Biochemist: A tyrosine sits among the helical residues of this site, with an isoleucine one turn away. The target is a DUF5615 family PIN-like protein from Gammaproteobacteria: MTGLRLLADENIAAPLVHVLRRANIDVIYVAEIASGITDDEVLEKARREGRLLLTEDKDFGELVFRMKRDLPGVIMLRLPIAPVEIYRSYVLSVLERYADKFSGCYTVIEQKRVRFRPLPTAGNGEL

The starting binder is a nanobody: QVQLQESGGGLVQPGGSLRLSCAASGSVSDIVFMGWYRQPPGKQREWVATIFKDPITLYADSVKGRFAISRDNAKNTVYLQMNDLKPEDTAVYYCNALKDGVMSWGQGTQVTVSS

Backbone model:
């Protein structure tokens, strides 16, 4: 179950990206591409490449519902401050445990639960 | 507001086993996770294992496959089963719990692995 392909927005901490990559998860990290990339450009890149968007930005996550485009999926991290080693291991464990459930969903990873909410589609089912 | 009491430490030969216990008391509702850290002699405290309420278990690489964390919710107690112990596992082991963004710690229990 290492088929996850993610696009991490610039709000994701680099050490988390490194942990995910060491676990053989295919992550493109926006901070490595260019500063100043717009939210629309990030979403288009995720859509075009078939990548799940990984973000901590609630406003960015809500933008996804307004776009009315087929997106592969969104993973929102809503975790309180915790020791960084536990935080990174928890995120990795959730991603691995639920790897086959993120596609087509807006998923919120919280400290006590993982919530899956189907994404709206354009009604046609195709990009 | 969470009080933690460790027990089960001791002296053991390499390859041996120990089981640590950590009983939680006080304001124990809504604990996010409980777990273990250890402090080897002359070194910084390091993470060992964590168990979440939705029983996701997490381990440091150095103990994976040898240590197992478990929980008894009725007793508000977390256990660390330590197998195939090595001299480098010698440390003071601390139980911890996260609640309301605050980490609580026990007083520690000594584990010594020597021939």
């Amino acid at each position: 179950m290492t088929g996850l392909r993610l696009l991490a927005d610039e709000n994701i901490a680099a050490p988390l990206v490194h942990v995910l990559r060491r676990a053989n998860i295919d992550v493109i990290y926006v901070a490595e591409i260019a500063s100043g990339i717009t939210d629309d450009e990030v979403l288009e890149k995720a859509r075009r490449e078939g990548r799940l968007l990984l973000t901590e930005d609630k406003d960015f996550g809500e933008l996804v519902f307004r776009m009315k485009r087929d997106l592969p999926g969104v993973i929102m991290l809503r975790l309180p401050i915790a020791p960084v080693e536990i935080y990174r291991s928890y995120v990795l464990s959730v991603l691995e445990r639920y790897a086959d459930k993120f596609s087509g969903c807006y998923t919120v990873i919280e400290q006590k639960r993982v919530r899956f909410r189907p994404l709206p589609t354009a009604g046609n089912g195709e990009l | 507001q969470v009080q933690l009491q460790e027990s089960g430490g001791g002296l053991v030969q390499p390859g041996g086993s120990l089981r640590l216990s950590c009983a939680a008391s006080g304001s124990v509702s809504d604990i996010v996770f409980m777990g273990w850290y250890r402090q080897p002699p002359g070194k910084q405290r390091e993470w060992v294992a964590t168990i979440f309420k939705d029983p996701i278990t997490l381990y440091a690489d150095s103990v994976k496959g040898r240590f197992a964390i478990s929980r008894d919710n009725a007793k508000n107690t977390v256990y660390l089963q330590m197998n195939d112990l090595k001299p480098e596992d010698t440390a003071v082991y601390y139980c911890n719990a996260l609640k309301d963004g605050v980490m609580s710690w026990g007083q520690g229990t000594q584990v010594t692995v020597s021939s």

How do they meet?

Structural biologist: Numbering each chain sequentially, that tyrosine is target Tyr90, and the binder's Phe52, Ile56 and Leu58 gather around it. Binder Phe33, Trp47 and Phe52 cover target Ile86. The structures are computed, and every effect on binding is a judgment drawn from a prediction model's scoring of the interface, with nothing measured.

Biochemist: What does Val32Ile, in the binder's CDR1, do in the first trial?

Structural biologist: Predicted binding is about the same. Valine rests against target Gln111, and isoleucine also reaches Lys112, to no evident benefit. The starting design remains the reference, meaning the best so far, on which each trial is built and judged.

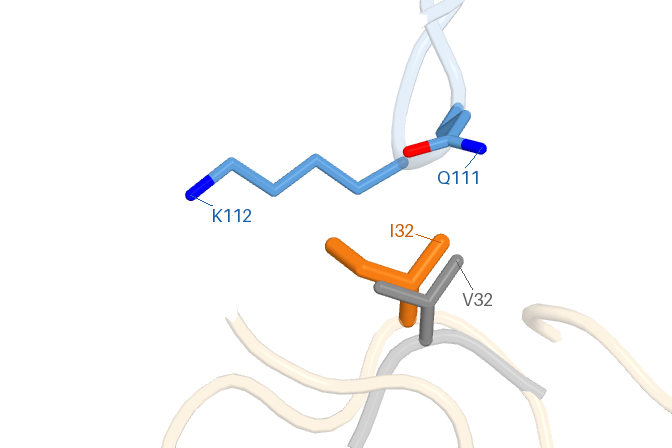
Val32Ile, with the old side chain gray, the new one orange, and target Gln111 and Lys112 blue. The close-ups each come from a single predicted structure, whose polar contacts are dashed; only those that persist from model to model count as bonds in the text.

Biochemist: And Phe33Trp, next door?

Structural biologist: It is inferior by the score. Phenylalanine lies against target Ile86, whereas the tryptophan variant cannot be placed with confidence. The larger ring may not fit there.

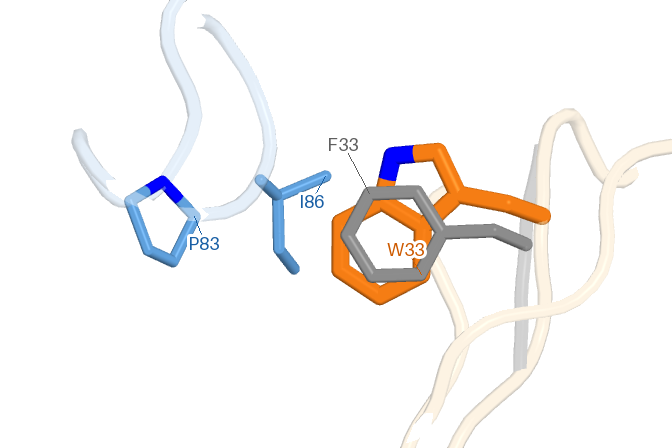
Phe33Trp with target Pro83 and Ile86.

Biochemist: What about Leu58Pro in CDR2 together with Leu98Pro in CDR3?

Structural biologist: Predicted binding is weaker. Binder Leu58 contacts target Ser89 and Tyr90, while Leu98 has no consistent partner. The variant has no reliable pose. Proline restricts the backbone and removes an amide hydrogen, so either mutation could be responsible.

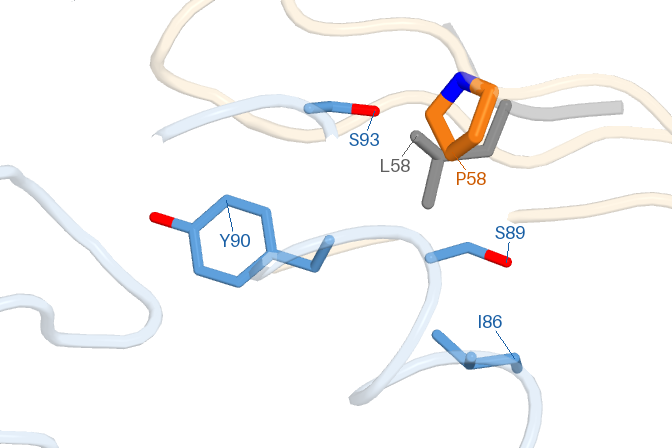
Leu58Pro with target Ile86, Ser89, Tyr90 and Ser93.

Biochemist: How does Lys53Val in CDR2 fare with Leu98Tyr?

Structural biologist: The pair is predicted to bind more tightly and becomes the reference. Neither old residue holds a steady contact. Now Val53 grazes target Lys112, while binder Tyr98 hydrogen-bonds to the backbone of target Ala82 and lies against Pro83.

Binder Phe33, Phe52 and Ile56 gain target Pro83, Tyr87 and Val94, respectively, although framework Tyr37 and Trp47 lose target Glu85, and Trp47 also loses Ser89. The tyrosine may anchor CDR3, and removing a lysine near target Lys112 may ease repulsion, but the trial cannot separate the two.

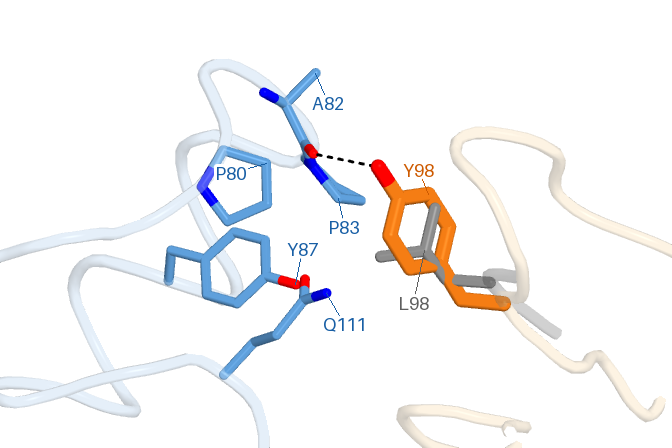
Leu98Tyr with target Pro80, Ala82, Pro83, Tyr87 and Gln111.

Biochemist: What happens with Asp54Asn in CDR2?

Structural biologist: It is superior by the score and is carried forward. Aspartate hydrogen-bonds to the target's own Tyr98. Asparagine bonds instead to target Tyr90 and leans on Lys112. A neutral amide can both donate and accept hydrogen bonds, which may suit this spot better.

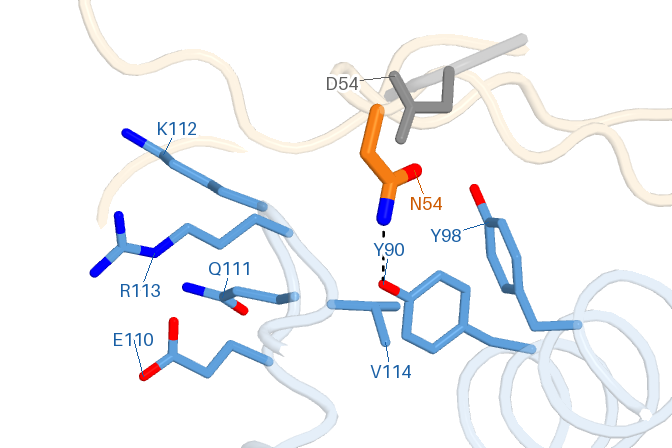
Asp54Asn with target Tyr90, Tyr98 and Lys112.

Biochemist: And Ile56Gln, in the same loop?

Structural biologist: That variant is predicted to bind more weakly. Isoleucine packs against target Tyr90 and Val94. Glutamine keeps Tyr90 but trades Val94 for a hydrogen bond to Ser93. Among other shifts, binder Phe33 loses target Pro83 and Phe52 loses Tyr87. The polar bond apparently does not repay the lost hydrophobic packing.

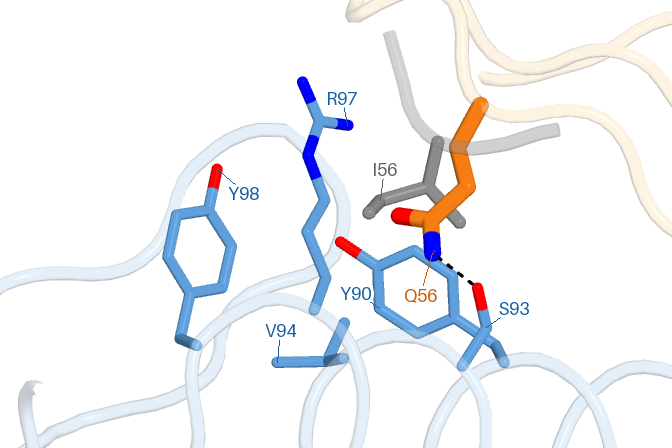
Ile56Gln with target Tyr90, Ser93 and Val94.

Biochemist: What does Asp30Gly do in CDR1?

Structural biologist: It is about level with the reference. Aspartate forms a salt bridge with target Lys112, which glycine only brushes. The bridge may be worth little, as is common when water competes for the charges. Asp30 stays.

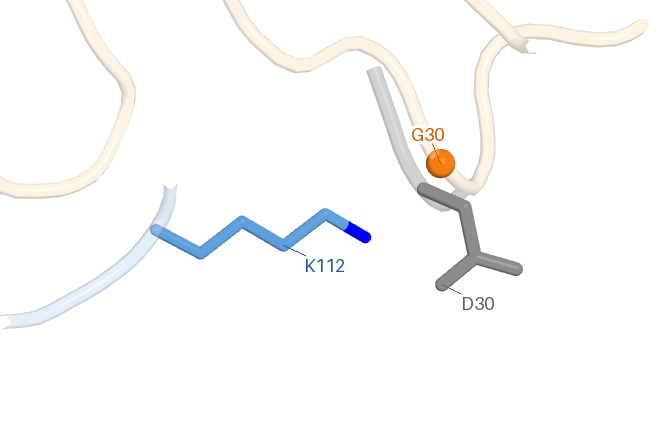
Asp30Gly with target Lys112.

Biochemist: And Val53Ile, back in CDR2?

Structural biologist: Predicted binding hardly changes, so valine stays. Both side chains rest on target Lys112, and the extra carbon finds no new partner.

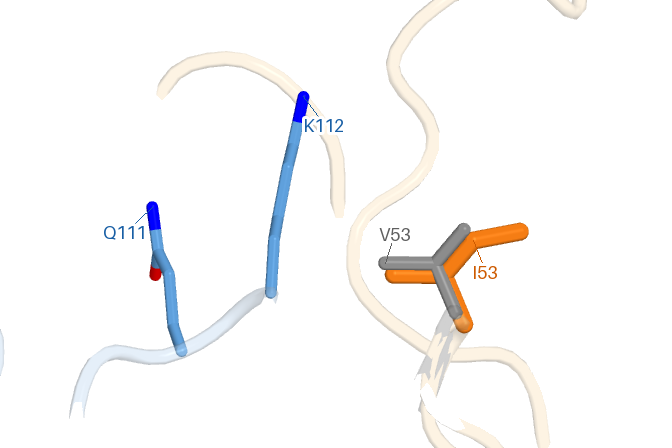
Val53Ile with target Gln111 and Lys112.

Biochemist: What about a charge there, Val53Asp?

Structural biologist: It is comparable by the score, and the reference stands. Aspartate gives up the contact with target Lys112 and forms no steady salt bridge. Elsewhere, contacts with target Tyr87 and Val94 disappear as others with Pro80 and Ile81 appear, perhaps balancing out.

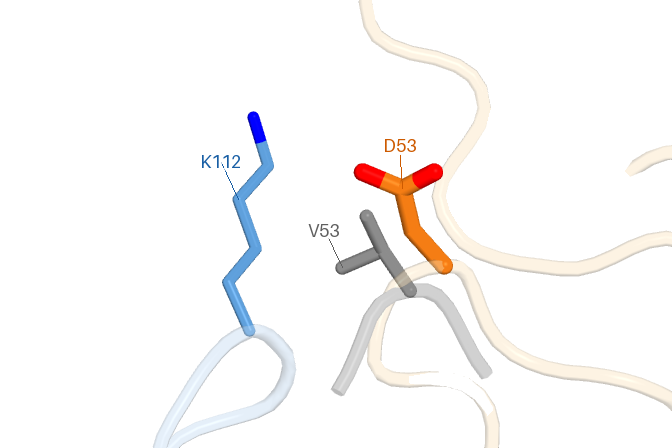
Val53Asp with target Lys112.

Biochemist: How does the binder fare with Leu58Arg plus Tyr98Phe?

Structural biologist: Predicted binding is far weaker. In the reference, Leu58 touches target Ile86, Ser89 and Tyr90, and binder Tyr98 bonds to the target's Ala82 backbone. The variant has no dependable pose. Arginine puts a long, charged chain at a packing position, and phenylalanine lacks the bonding hydroxyl. Either or both could matter.

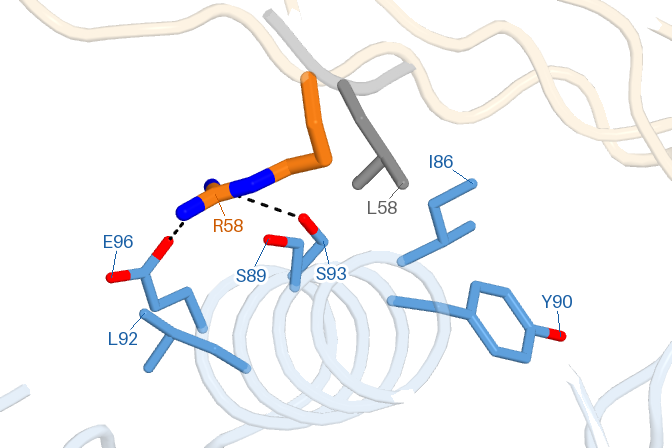
Leu58Arg with target Ile86, Ser89 and Tyr90.

Biochemist: And Thr50Arg with Phe52Tyr, both in CDR2?

Structural biologist: That pair is far inferior by the score. Thr50 just reaches target Ile86, and Phe52 nestles among target Ile86, Tyr87 and Tyr90. The variant's placement is uncertain. Added bulk and polarity probably suit this hydrophobic patch poorly, though neither mutation can be singled out.

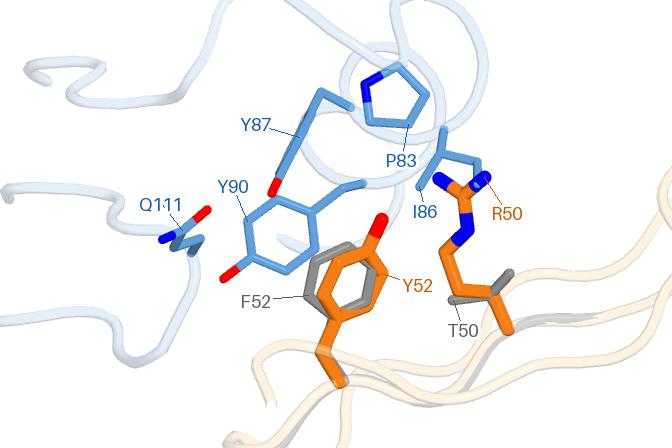
Thr50Arg and Phe52Tyr laid onto the reference pose, with target Ile86, Tyr87 and Tyr90.

Biochemist: What does Thr50Asp do alone?

Structural biologist: The variant is predicted to bind far more weakly. Threonine's contact with target Ile86 is marginal, yet with aspartate no convincing pose emerges. Burying a charge beside Ile86 may be costly, which would fit the arginine trial too.

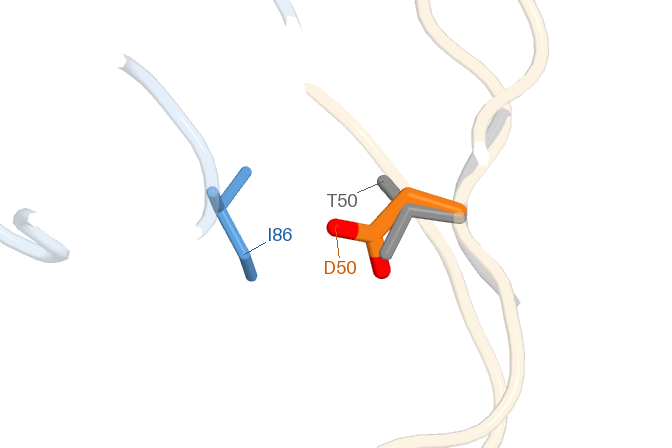
Thr50Asp with target Ile86.

Biochemist: How about Ile56Pro?

Structural biologist: Predicted binding is similar, and isoleucine stays. Proline keeps target Tyr90 and touches Ser93 instead of Val94. Binder Trp47 and Thr50 gain packing along the helix, perhaps offsetting losses that include Asn54's hydrogen bond to target Tyr90. So the Val94 contact appears dispensable here.

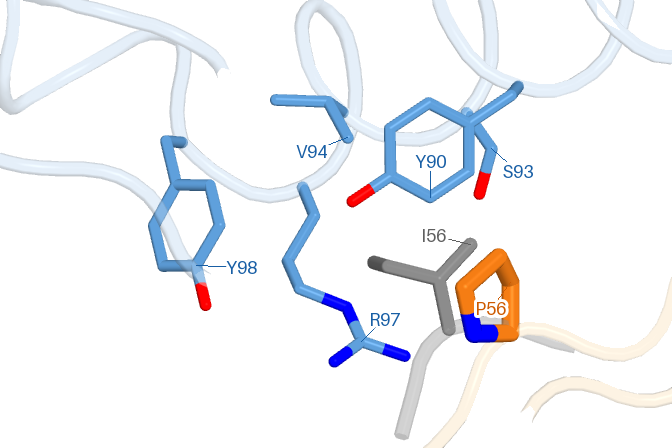
Ile56Pro with target Tyr90, Ser93 and Val94.

Biochemist: And Leu58Val?

Structural biologist: Predicted binding is stronger, making this the reference. Valine keeps target Ser89 and Tyr90 but lets go of Ile86. Meanwhile binder Tyr37 gains target Ile86, Phe33 gains Tyr87, and Trp47 gains Glu85. A shorter side chain may let its neighbours settle onto the helix, without proline's backbone restriction or arginine's charge.

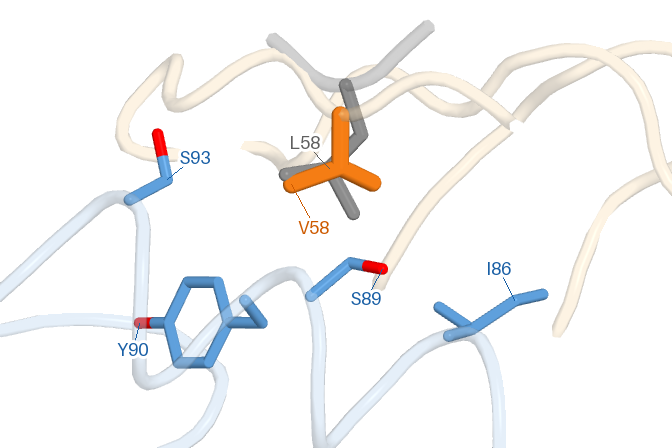
Leu58Val with target Ile86, Ser89, Tyr90 and Ser93.

Biochemist: What comes of Ile31Leu in CDR1?

Structural biologist: It is roughly equal by the score and is not kept. Both isomers merely skim target Lys112, so their shape probably matters little.

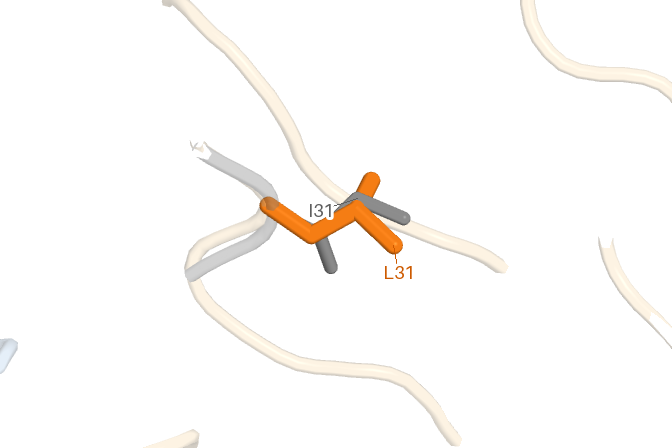
Ile31Leu, with no target residue near enough to draw.

Biochemist: What does Asp30Gly do on this reference?

Structural biologist: Again, predicted binding is essentially unchanged. The salt bridge to target Lys112 dwindles to a glancing contact, as before. The reference keeps aspartate.

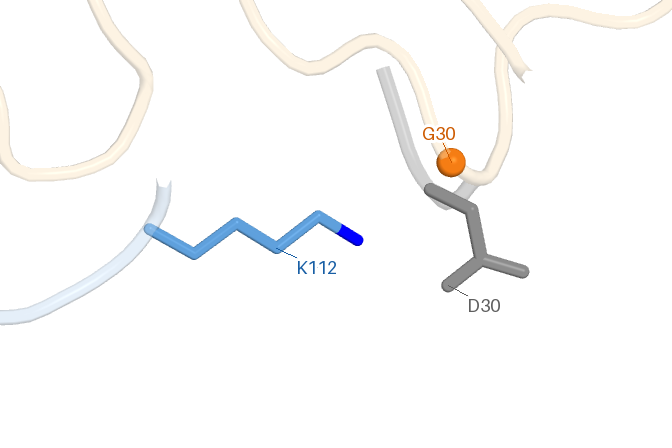
Asp30Gly with target Lys112.

Biochemist: And Ile56Thr?

Structural biologist: It is inferior by the score. Isoleucine now spans target Tyr90, Val94 and Arg97, while threonine reaches only Tyr90. Binder Phe33 and Phe52 both lose target Tyr87, though contacts appear at target Pro80 and Ile81. Taken with glutamine and proline, this suggests that nonpolar character matters more here than length.

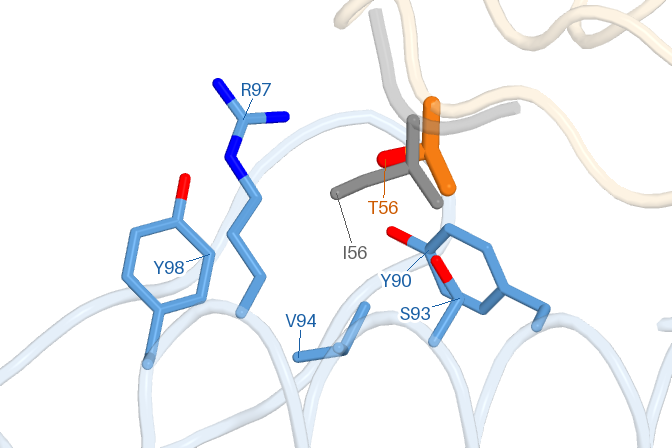
Ile56Thr with target Tyr90, Val94 and Arg97.

Biochemist: Which design comes out best overall?

Structural biologist: The one carrying Lys53Val, Asp54Asn, Leu58Val and Leu98Tyr. It is predicted to bind far more tightly than the start, and its interface is modelled with confidence. Its sequence is: QVQLQESGGGLVQPGGSLRLSCAASGSVSDIVFMGWYRQPPGKQREWVATIFVNPITVYADSVKGRFAISRDNAKNTVYLQMNDLKPEDTAVYYCNAYKDGVMSWGQGTQVTVSS

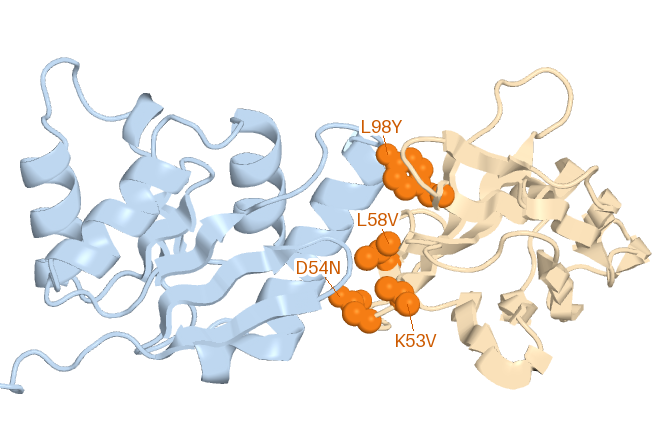
The final complex, with the target pale blue, the binder pale orange, and side chains that differ from the start as orange spheres.

Biochemist: So what does this target want from a binder?

Structural biologist: The predictions favor a close-fitting, largely hydrophobic cover over target Ile86, Tyr87 and Tyr90. On the binder, that means phenylalanines at 33 and 52, backed by framework Tyr37 and Trp47, with a small neutral residue at 50, a nonpolar one at 56 and a compact valine at 58.

Hydrogen bonds border this patch: binder Asn54 to target Tyr90, the backbone of binder Thr57 to target Ser93, and binder Tyr98 to the backbone of target Ala82, although that tyrosine is never tested alone. Binder positions 30, 31, 32 and 53, facing target Gln111 and Lys112, tolerate the substitutions tried singly.

The predictions argue against charge at 50, polar side chains at 56 and tryptophan at 33. Proline or arginine at 58, tyrosine at 52, and proline or phenylalanine at 98 also warrant caution, though that evidence comes only from paired mutations.